Mutating a minibinder against HsaB

The target is HsaB, the reductase subunit of a flavin-dependent monooxygenase from Mycobacteriales.

Target sequence: MTTALWTPEHPQTTGETSPSTFHPRVDPATIRRAMSRVPTSVAVVTASLDGEPVGMTIGSLTSVSLDPPLVAFFVFSGSSTFAQLRRCEQFCINVLAEDQAEICHGFARRDGGKFELGEWKHHEGVPRIANAVATVLCERESVFEAGDHLGMLGRVTDIEFSDNRPLLYYRGQTSQLHNRDL

Starting binder: SIYNQKVDPNDKDDVLWYLWLLMYKGDDPEKILKALEKIYKKVKDEELKERIRKFIEIVKQELQ

Computed backbone of the complex, before any changes:
Amino acid sequence: MTTALWTPEHPQTTGETSPSTFHPRVDPATIRRAMSRVPTSVAVVTASLDGEPVGMTIGSLTSVSLDPPLVAFFVFSGSSTFAQLRRCEQFCINVLAEDQAEICHGFARRDGGKFELGEWKHHEGVPRIANAVATVLCERESVFEAGDHLGMLGRVTDIEFSDNRPLLYYRGQTSQLHNRDL
Amino acid sequence: SIYNQKVDPNDKDDVLWYLWLLMYKGDDPEKILKALEKIYKKVKDEELKERIRKFIEIVKQELQ
Repeated sequence: MTTALWTPEHPQTTGETSPSTFHPRVDPATIRRAMSRVPTSVAVVTASLDGEPVGMTIGSLTSVSLDPPLVAFFVFSGSSTFAQLRRCEQFCINVLAEDQAEICHGFARRDGGKFELGEWKHHEGVPRIANAVATVLCERESVFEAGDHLGMLGRVTDIEFSDNRPLLYYRGQTSQLHNRDL
Repeated sequence: SIYNQKVDPNDKDDVLWYLWLLMYKGDDPEKILKALEKIYKKVKDEELKERIRKFIEIVKQELQ
């Protein structure tokens, strides 16, 4: 007769099934731990707003497209300096070299004195730092929401770069590349 | 080390960069938690305090 109290036999060939293992959850703590293991470069985004230089430190530069030539970066929403930068049609992304940590810290802050750090050139009024790994001049393509961040897409109009080694953050500290081929 | 960085609690941009470093590049959850709790007490901006509080919760889950 009916034995509705039991379930039919499984088609599975293994006994690995448990409720917790076939429905894994991605949680913020796990994401945070994983991302800390990903090394990142550091850059300063610079522009000119109403004839005054502005800039901020970022850790999220990525290439996006080769044709058209696009890059992107992301900042926490609510940044006062980003509110200024997003009003600029041109900006430069200055990828910092390993000896430019003071520039990184100086440009993390809103208040003045930033551009007294480092050596600055200009390109059509946009500040570009000397001795960086690369400087990437952009026109603003778009700004968009990305969770607790805002993203900025830049169309690349000029690039300078060098063989200088990058400033990196990795697992709670600054790091340097080891290059065995020199 | 990122854990001992000077941060101006009245400079929102400075705090946001520090939070990014702690949350995305920090390796030691106990040191992260100490740094977050310290800055939480000093920050007056309510939206920023709420963000820090949420990050404290994330790090506490990691420590369990």

All structures here are computed models of target and binder, and every outcome is a prediction drawn from them, not a measurement.

1. Problem: With the starting binder as the reference, what do the mutations D13R, L22E and Y24E do? Solution: The mutant is predicted to bind far worse. It finds no reliable placement, so only the old contacts offer clues. In the binder's first helix, D13 hydrogen-bonds to target S79, S80 and T81, Y24 rests against target H149, and L22 grazes target R32. Arginine probably suits the hydrogen-bond donors around D13 poorly.

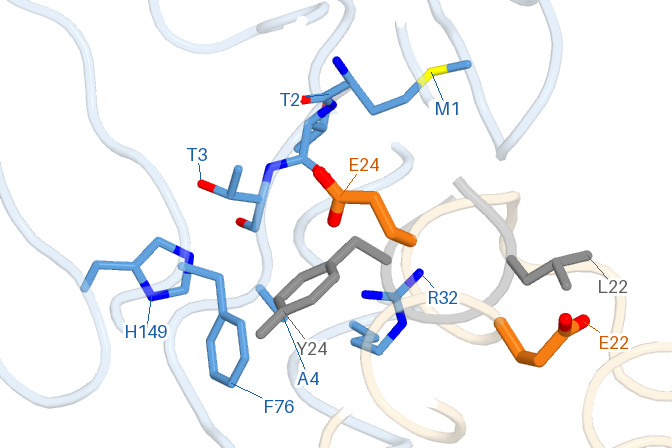
Y24E and L22E with target R32, F76 and H149, showing old side chains in gray, new ones in orange and target residues in blue. Dashes in these pictures mark polar contacts in a single prediction; some don't hold up in repeat predictions, and the text doesn't count them.

2. Problem: How does the binder fare with D14N, R51F and Q61D? Solution: The modelled interface improves, and this mutant becomes the reference. N14 hydrogen-bonds to the backbone of target A108 and lies against A108 and R109; its amide can donate hydrogen bonds, which aspartate's carboxylate cannot. In the third helix, F51 trades hydrogen bonds to target S77 for contact with F76 and D148. Position 61 stays clear of the target.

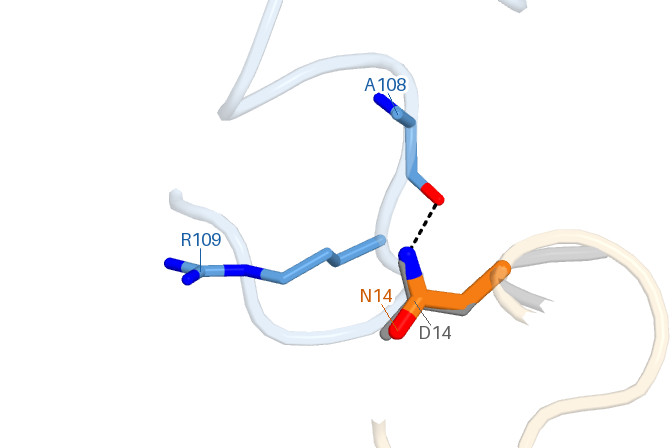
D14N with target A108 and R109.

3. Problem: What follows from D8S and N14D? Solution: The modelled interaction gets much weaker. Serine removes a negative charge from near target D111, which ought to help. Binder D14 keeps a main-chain hydrogen bond to target A108 but lacks the additional one that N14 makes. This suggests that the amide matters, though D8S may contribute.

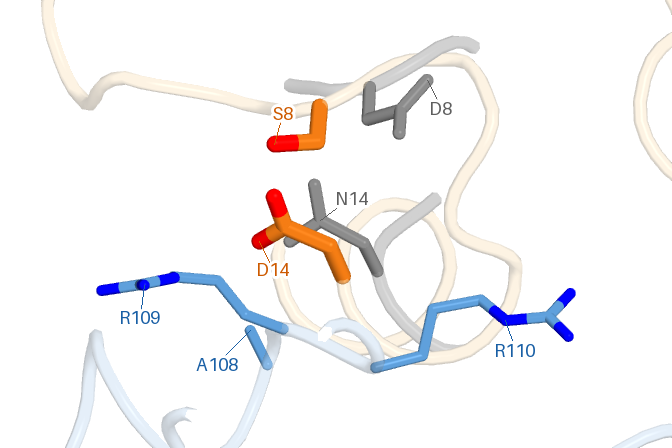
N14D and D8S with target A108, R109 and R110.

4. Problem: What happens with D11S and K25L? Solution: This mutant is predicted to bind worse. In the binder's opening loop, S11 gives up the hydrogen bond and contact with target R110. At the end of the first helix, L25 still touches target T40 and Y169, but its hydrocarbon side chain cannot reproduce lysine's hydrogen bonds to M35, V38 and T40.

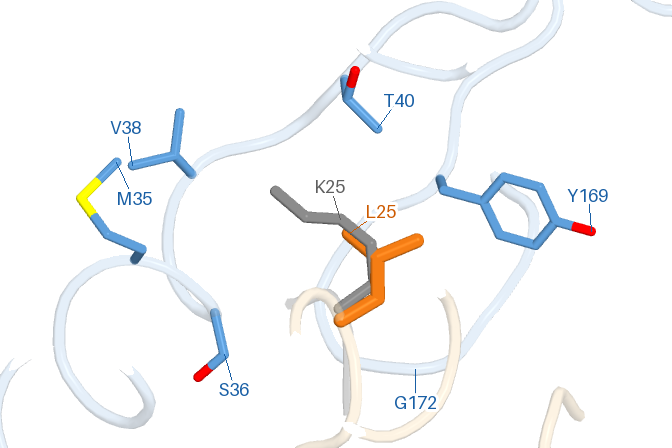
K25L with target M35, V38, T40 and Y169.

5. Problem: How do Y24R and F51R compare with the reference? Solution: Predicted binding is about the same, so the reference stays. Binder R24 loses target H149 but keeps the main-chain hydrogen bond to S36. Binder R51 still meets target F76 and exchanges D148 for a hydrogen bond to S77. Neither ring appears essential.

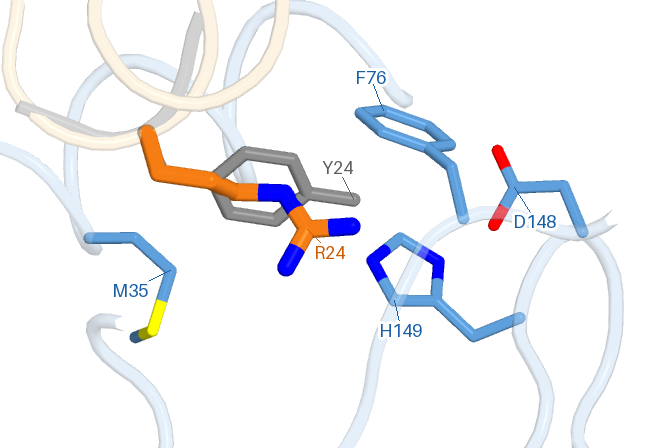
Y24R with target M35, F76, D148 and H149.

6. Problem: What is the effect of K25T and F51W? Solution: The modelled interaction gets stronger, making this the new reference. Binder T25 touches target Y169 and forms main-chain hydrogen bonds with both R171 and G172. It does without lysine's side-chain bonds, so their loss alone is unlikely to explain mutant 4. W51 covers the same target residues as F51, F76 and D148, while binder D8 gains a salt bridge to target R109.

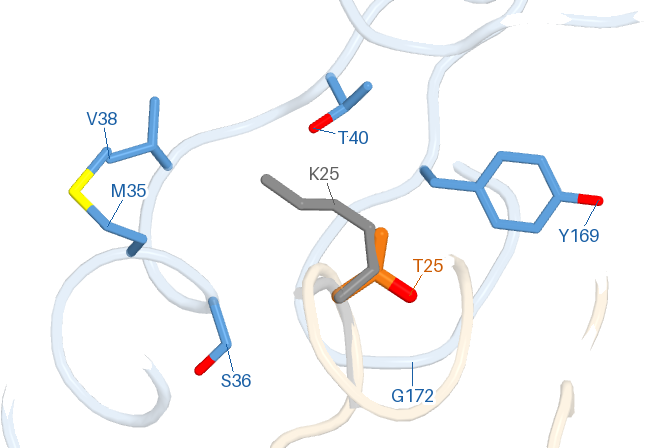
K25T with target T40, Y169 and G172.

7. Problem: Where do Q5L, D13N and T25S lead? Solution: The modelled interface deteriorates sharply. Binder L5 gains contact with target H105, but N13 loses the hydrogen bonds to target S80 and T81. Asparagine is about the size of aspartate, so the charge may be what counts. S25, lacking threonine's methyl group, lets go of target Y169 and R171.

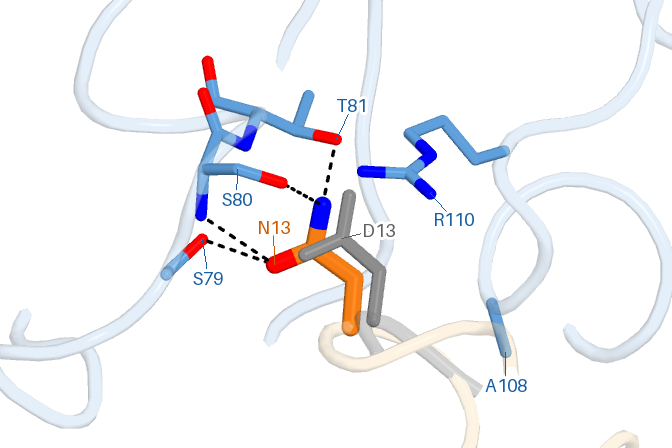
D13N with target S79, S80 and T81.

8. Problem: What do S1Q, I2H and L21F bring? Solution: Binding is predicted to be worse. Binder Q1 remains peripheral, and F21 adds target G172 to its contact with Y169. Binder H2 moves to target Q173 and T174, abandoning isoleucine's contact with Y169 and main-chain bond to G172. The bulkier ring at 21 may compete for that space.

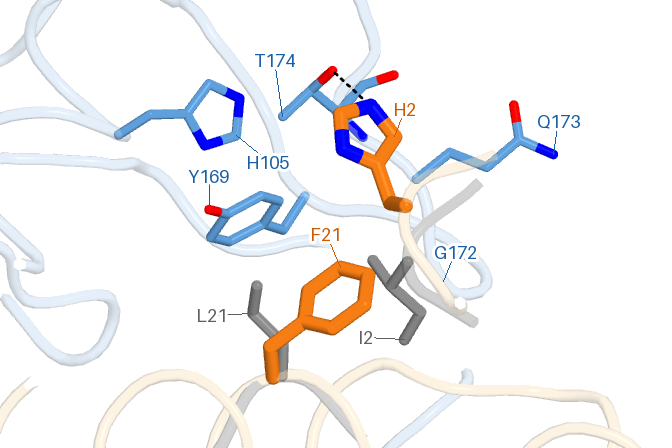
I2H and L21F with target Y169, G172, Q173 and T174.

9. Problem: How does the reference respond to D13E, N14L and I58S? Solution: Its modelled interaction becomes far weaker. E13 keeps the charge but reaches further, hydrogen-bonding to target S79 and S80 and no longer to T81. L14 has no amide to offer target A108. In the third helix, S58 replaces a nonpolar contact with target P28 and A29 by a hydrogen bond to A29. Any of these could be costly.

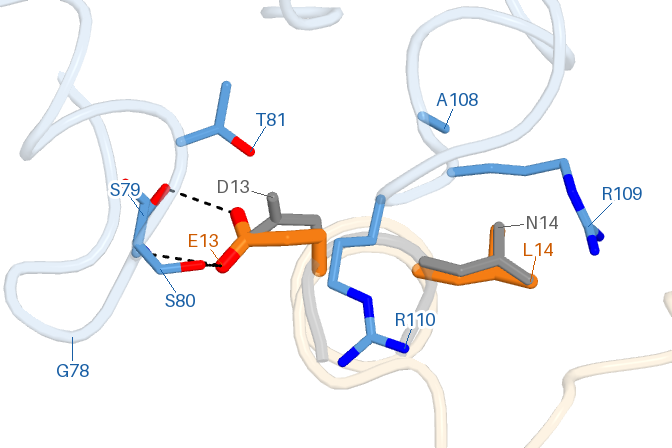
D13E and N14L with target S79, S80, T81 and A108.

10. Problem: What comes of D8E, K12R and L16F? Solution: The modelled interface holds level, and the reference is unchanged. Binder R12 preserves the hydrogen bond to target G78, and F16 remains a nonpolar partner for target F76 and S79 while adding G78. E8 loses the salt bridge to target R109, which therefore looks dispensable.

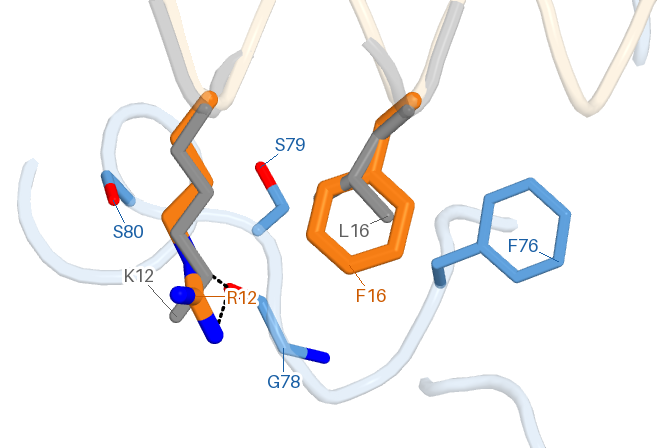
L16F and K12R with target F76, G78 and S79.

11. Problem: What if the mutations are D11E and L16S? Solution: The modelled interaction gets weaker. Binder E11 retains target R110 but loses R109. Binder S16 touches target F76 but no longer S79. Since phenylalanine is tolerated here, position 16 plausibly needs nonpolar bulk, although neither substitution is tested alone.

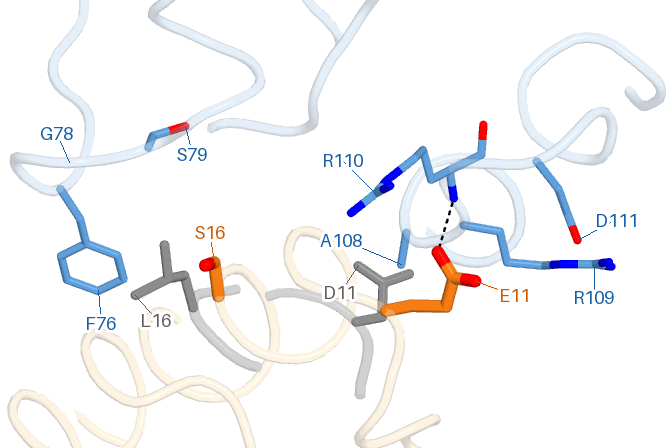
D11E and L16S with target F76, S79, R109 and R110.

12. Problem: How does a binder carrying D11K and D13Y perform? Solution: It is predicted to bind much worse. K11 brings a positive charge toward target R109 and R110 and only brushes them. Y13 leaves target S80 and T81 for F107 and K114, probably because its ring cannot fit where aspartate sits.

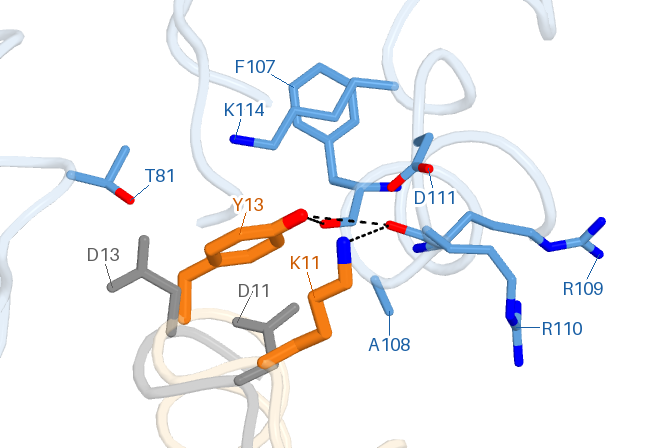
D13Y and D11K with target T81, F107, R109, R110 and K114.

13. Problem: What results from K12E, D13H and M23R? Solution: The modelled interface deteriorates greatly, despite new contacts. Binder E12 hydrogen-bonds to target S80, and R23 trades its close contact with target R32 for a salt bridge to D148. H13 touches target M56, T81, A108 and R109 but loses aspartate's hydrogen bonds to S80 and T81, again pointing to position 13.

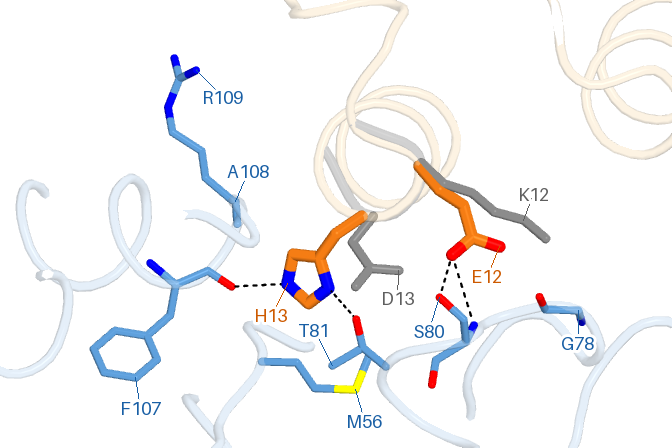
D13H and K12E with target M56, S80, T81 and A108.

14. Problem: What do K12D and I32L do? Solution: The modelled interaction hardly changes, and the reference stands. Binder L32, in the second helix, stays marginal. D12 exchanges target G78 for hydrogen bonds to S80 and a salt bridge to R110. Binder D13 loses its bonds to the target backbone at S80 and T81, so the neighboring carboxylate may be compensating.

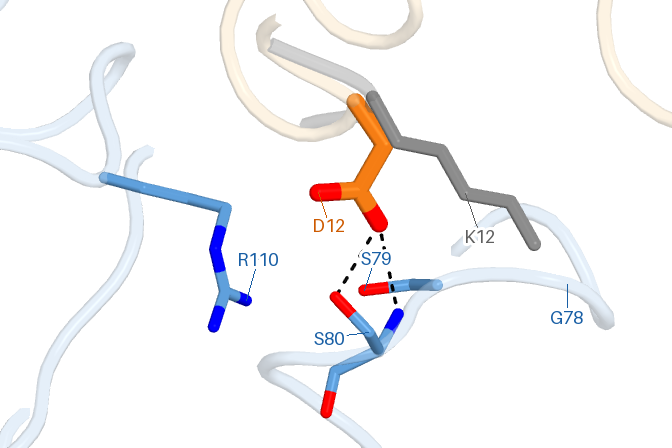
K12D with target G78, S80 and R110.

15. Problem: What is the outcome of E47K and F55W in the third helix? Solution: The mutant is predicted to bind worse. Binder position 47 loses only a glancing contact with target G78, and W55 meets target F76 just as F55 does. The contacts do not explain the decline.

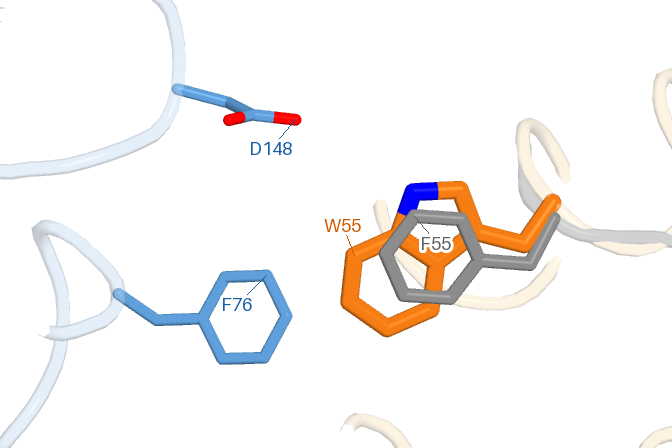
F55W with target F76 and D148.

16. Problem: How do M23E, Y24L and E47D play out? Solution: The modelled interaction weakens greatly. Binder D47 is away from the target, and L24 loses target H149, although mutant 5 tolerates that loss. E23 keeps the main-chain bond to target R32 but loses methionine's contact with it. Binder W20 and W51 also part from target F76 and D148 respectively, suggesting a wider disturbance.

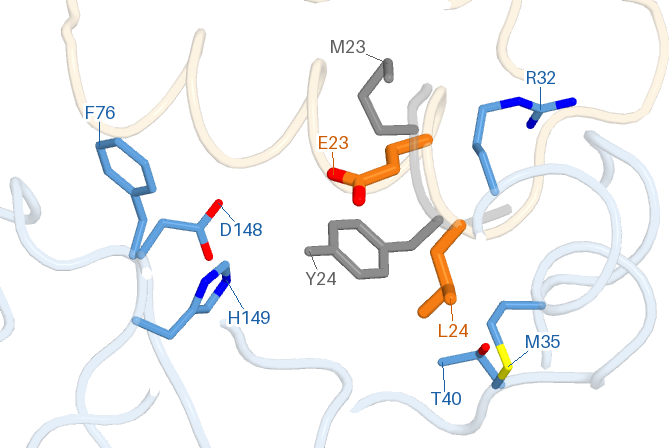
Y24L and M23E with target R32, F76, D148 and H149.

17. Problem: What changes with K31E and W51R? Solution: Predicted binding stays much the same, as does the reference. Binder position 31 has no lasting target partner. R51 keeps target F76 and swaps D148 for a hydrogen bond to S77. This tolerance hints that the gains in mutants 2 and 6 owe more to N14 and T25 than to a ring at 51.

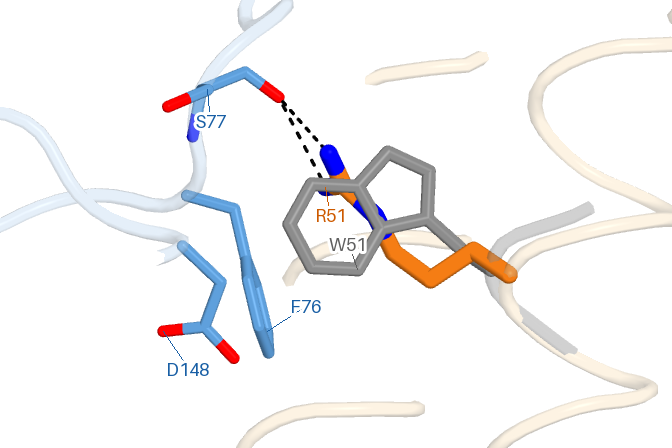
W51R with target F76, S77 and D148.

18. Problem: What happens with I2N, K12T and D27Q? Solution: The modelled interface deteriorates markedly. Binder N2 loses its hold on target Y169 and G172, and T12 drops the bond to target G78. In the loop after the first helix, neutral Q27 hydrogen-bonds to target S36 but forfeits the salt bridge to R171. Binder D13 also loses its bonds to the target backbone, this time with no carboxylate at 12 to compensate.

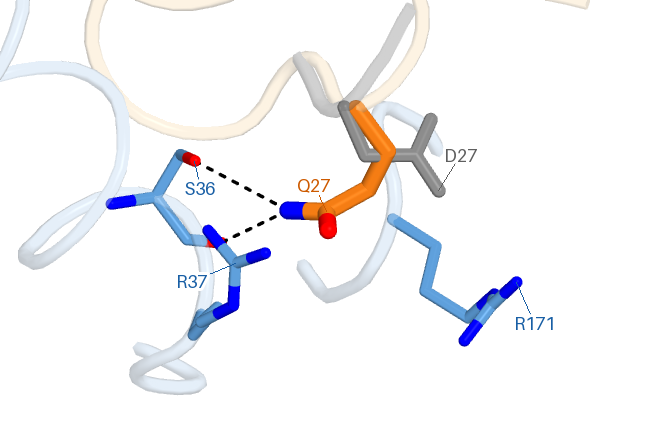
D27Q with target S36, R37 and R171.

The best design is mutant 6, which carries D14N, K25T, R51W and Q61D relative to the start. It is predicted to bind far better than the starting binder, with a confidently modelled interface.

Final binder: SIYNQKVDPNDKDNVLWYLWLLMYTGDDPEKILKALEKIYKKVKDEELKEWIRKFIEIVKDELQ

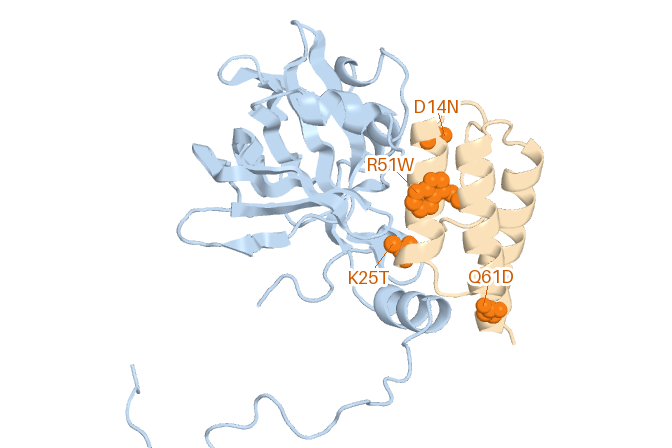
The whole final complex, with the target in pale blue, the binder in pale orange and the side chains that differ from the start as orange spheres.

What does HsaB want from a binder? The predictions favor a first helix with short polar side chains at its start: aspartate at 13 for target S80 and T81, and asparagine at 14 for the backbone of target A108. Its middle is nonpolar, with leucine or phenylalanine at 16 against target F76. Binder W17 and W20, never mutated, cover target T57 to G59, T40 and F76. At its end, methionine at 23 meets target R32, and threonine at 25 suits target Y169, R171 and G172.

Around this helix, the favored design keeps I2 against target Y169 and G172, F55 against F76, and I58 against P28 and A29. Its acidic D11, D27 and E62 face target R110, R171 and R32 respectively. Binder positions 12 and 51 accept several side chains.

Above all, the predictions argue against replacing D13, since every mutant that does so fares far worse. They also disfavor a positive charge at 11, polar residues at 2, serine at 16 or 58, and loss of the charge at 27. Because mutations always come in groups, each of these preferences is an inference.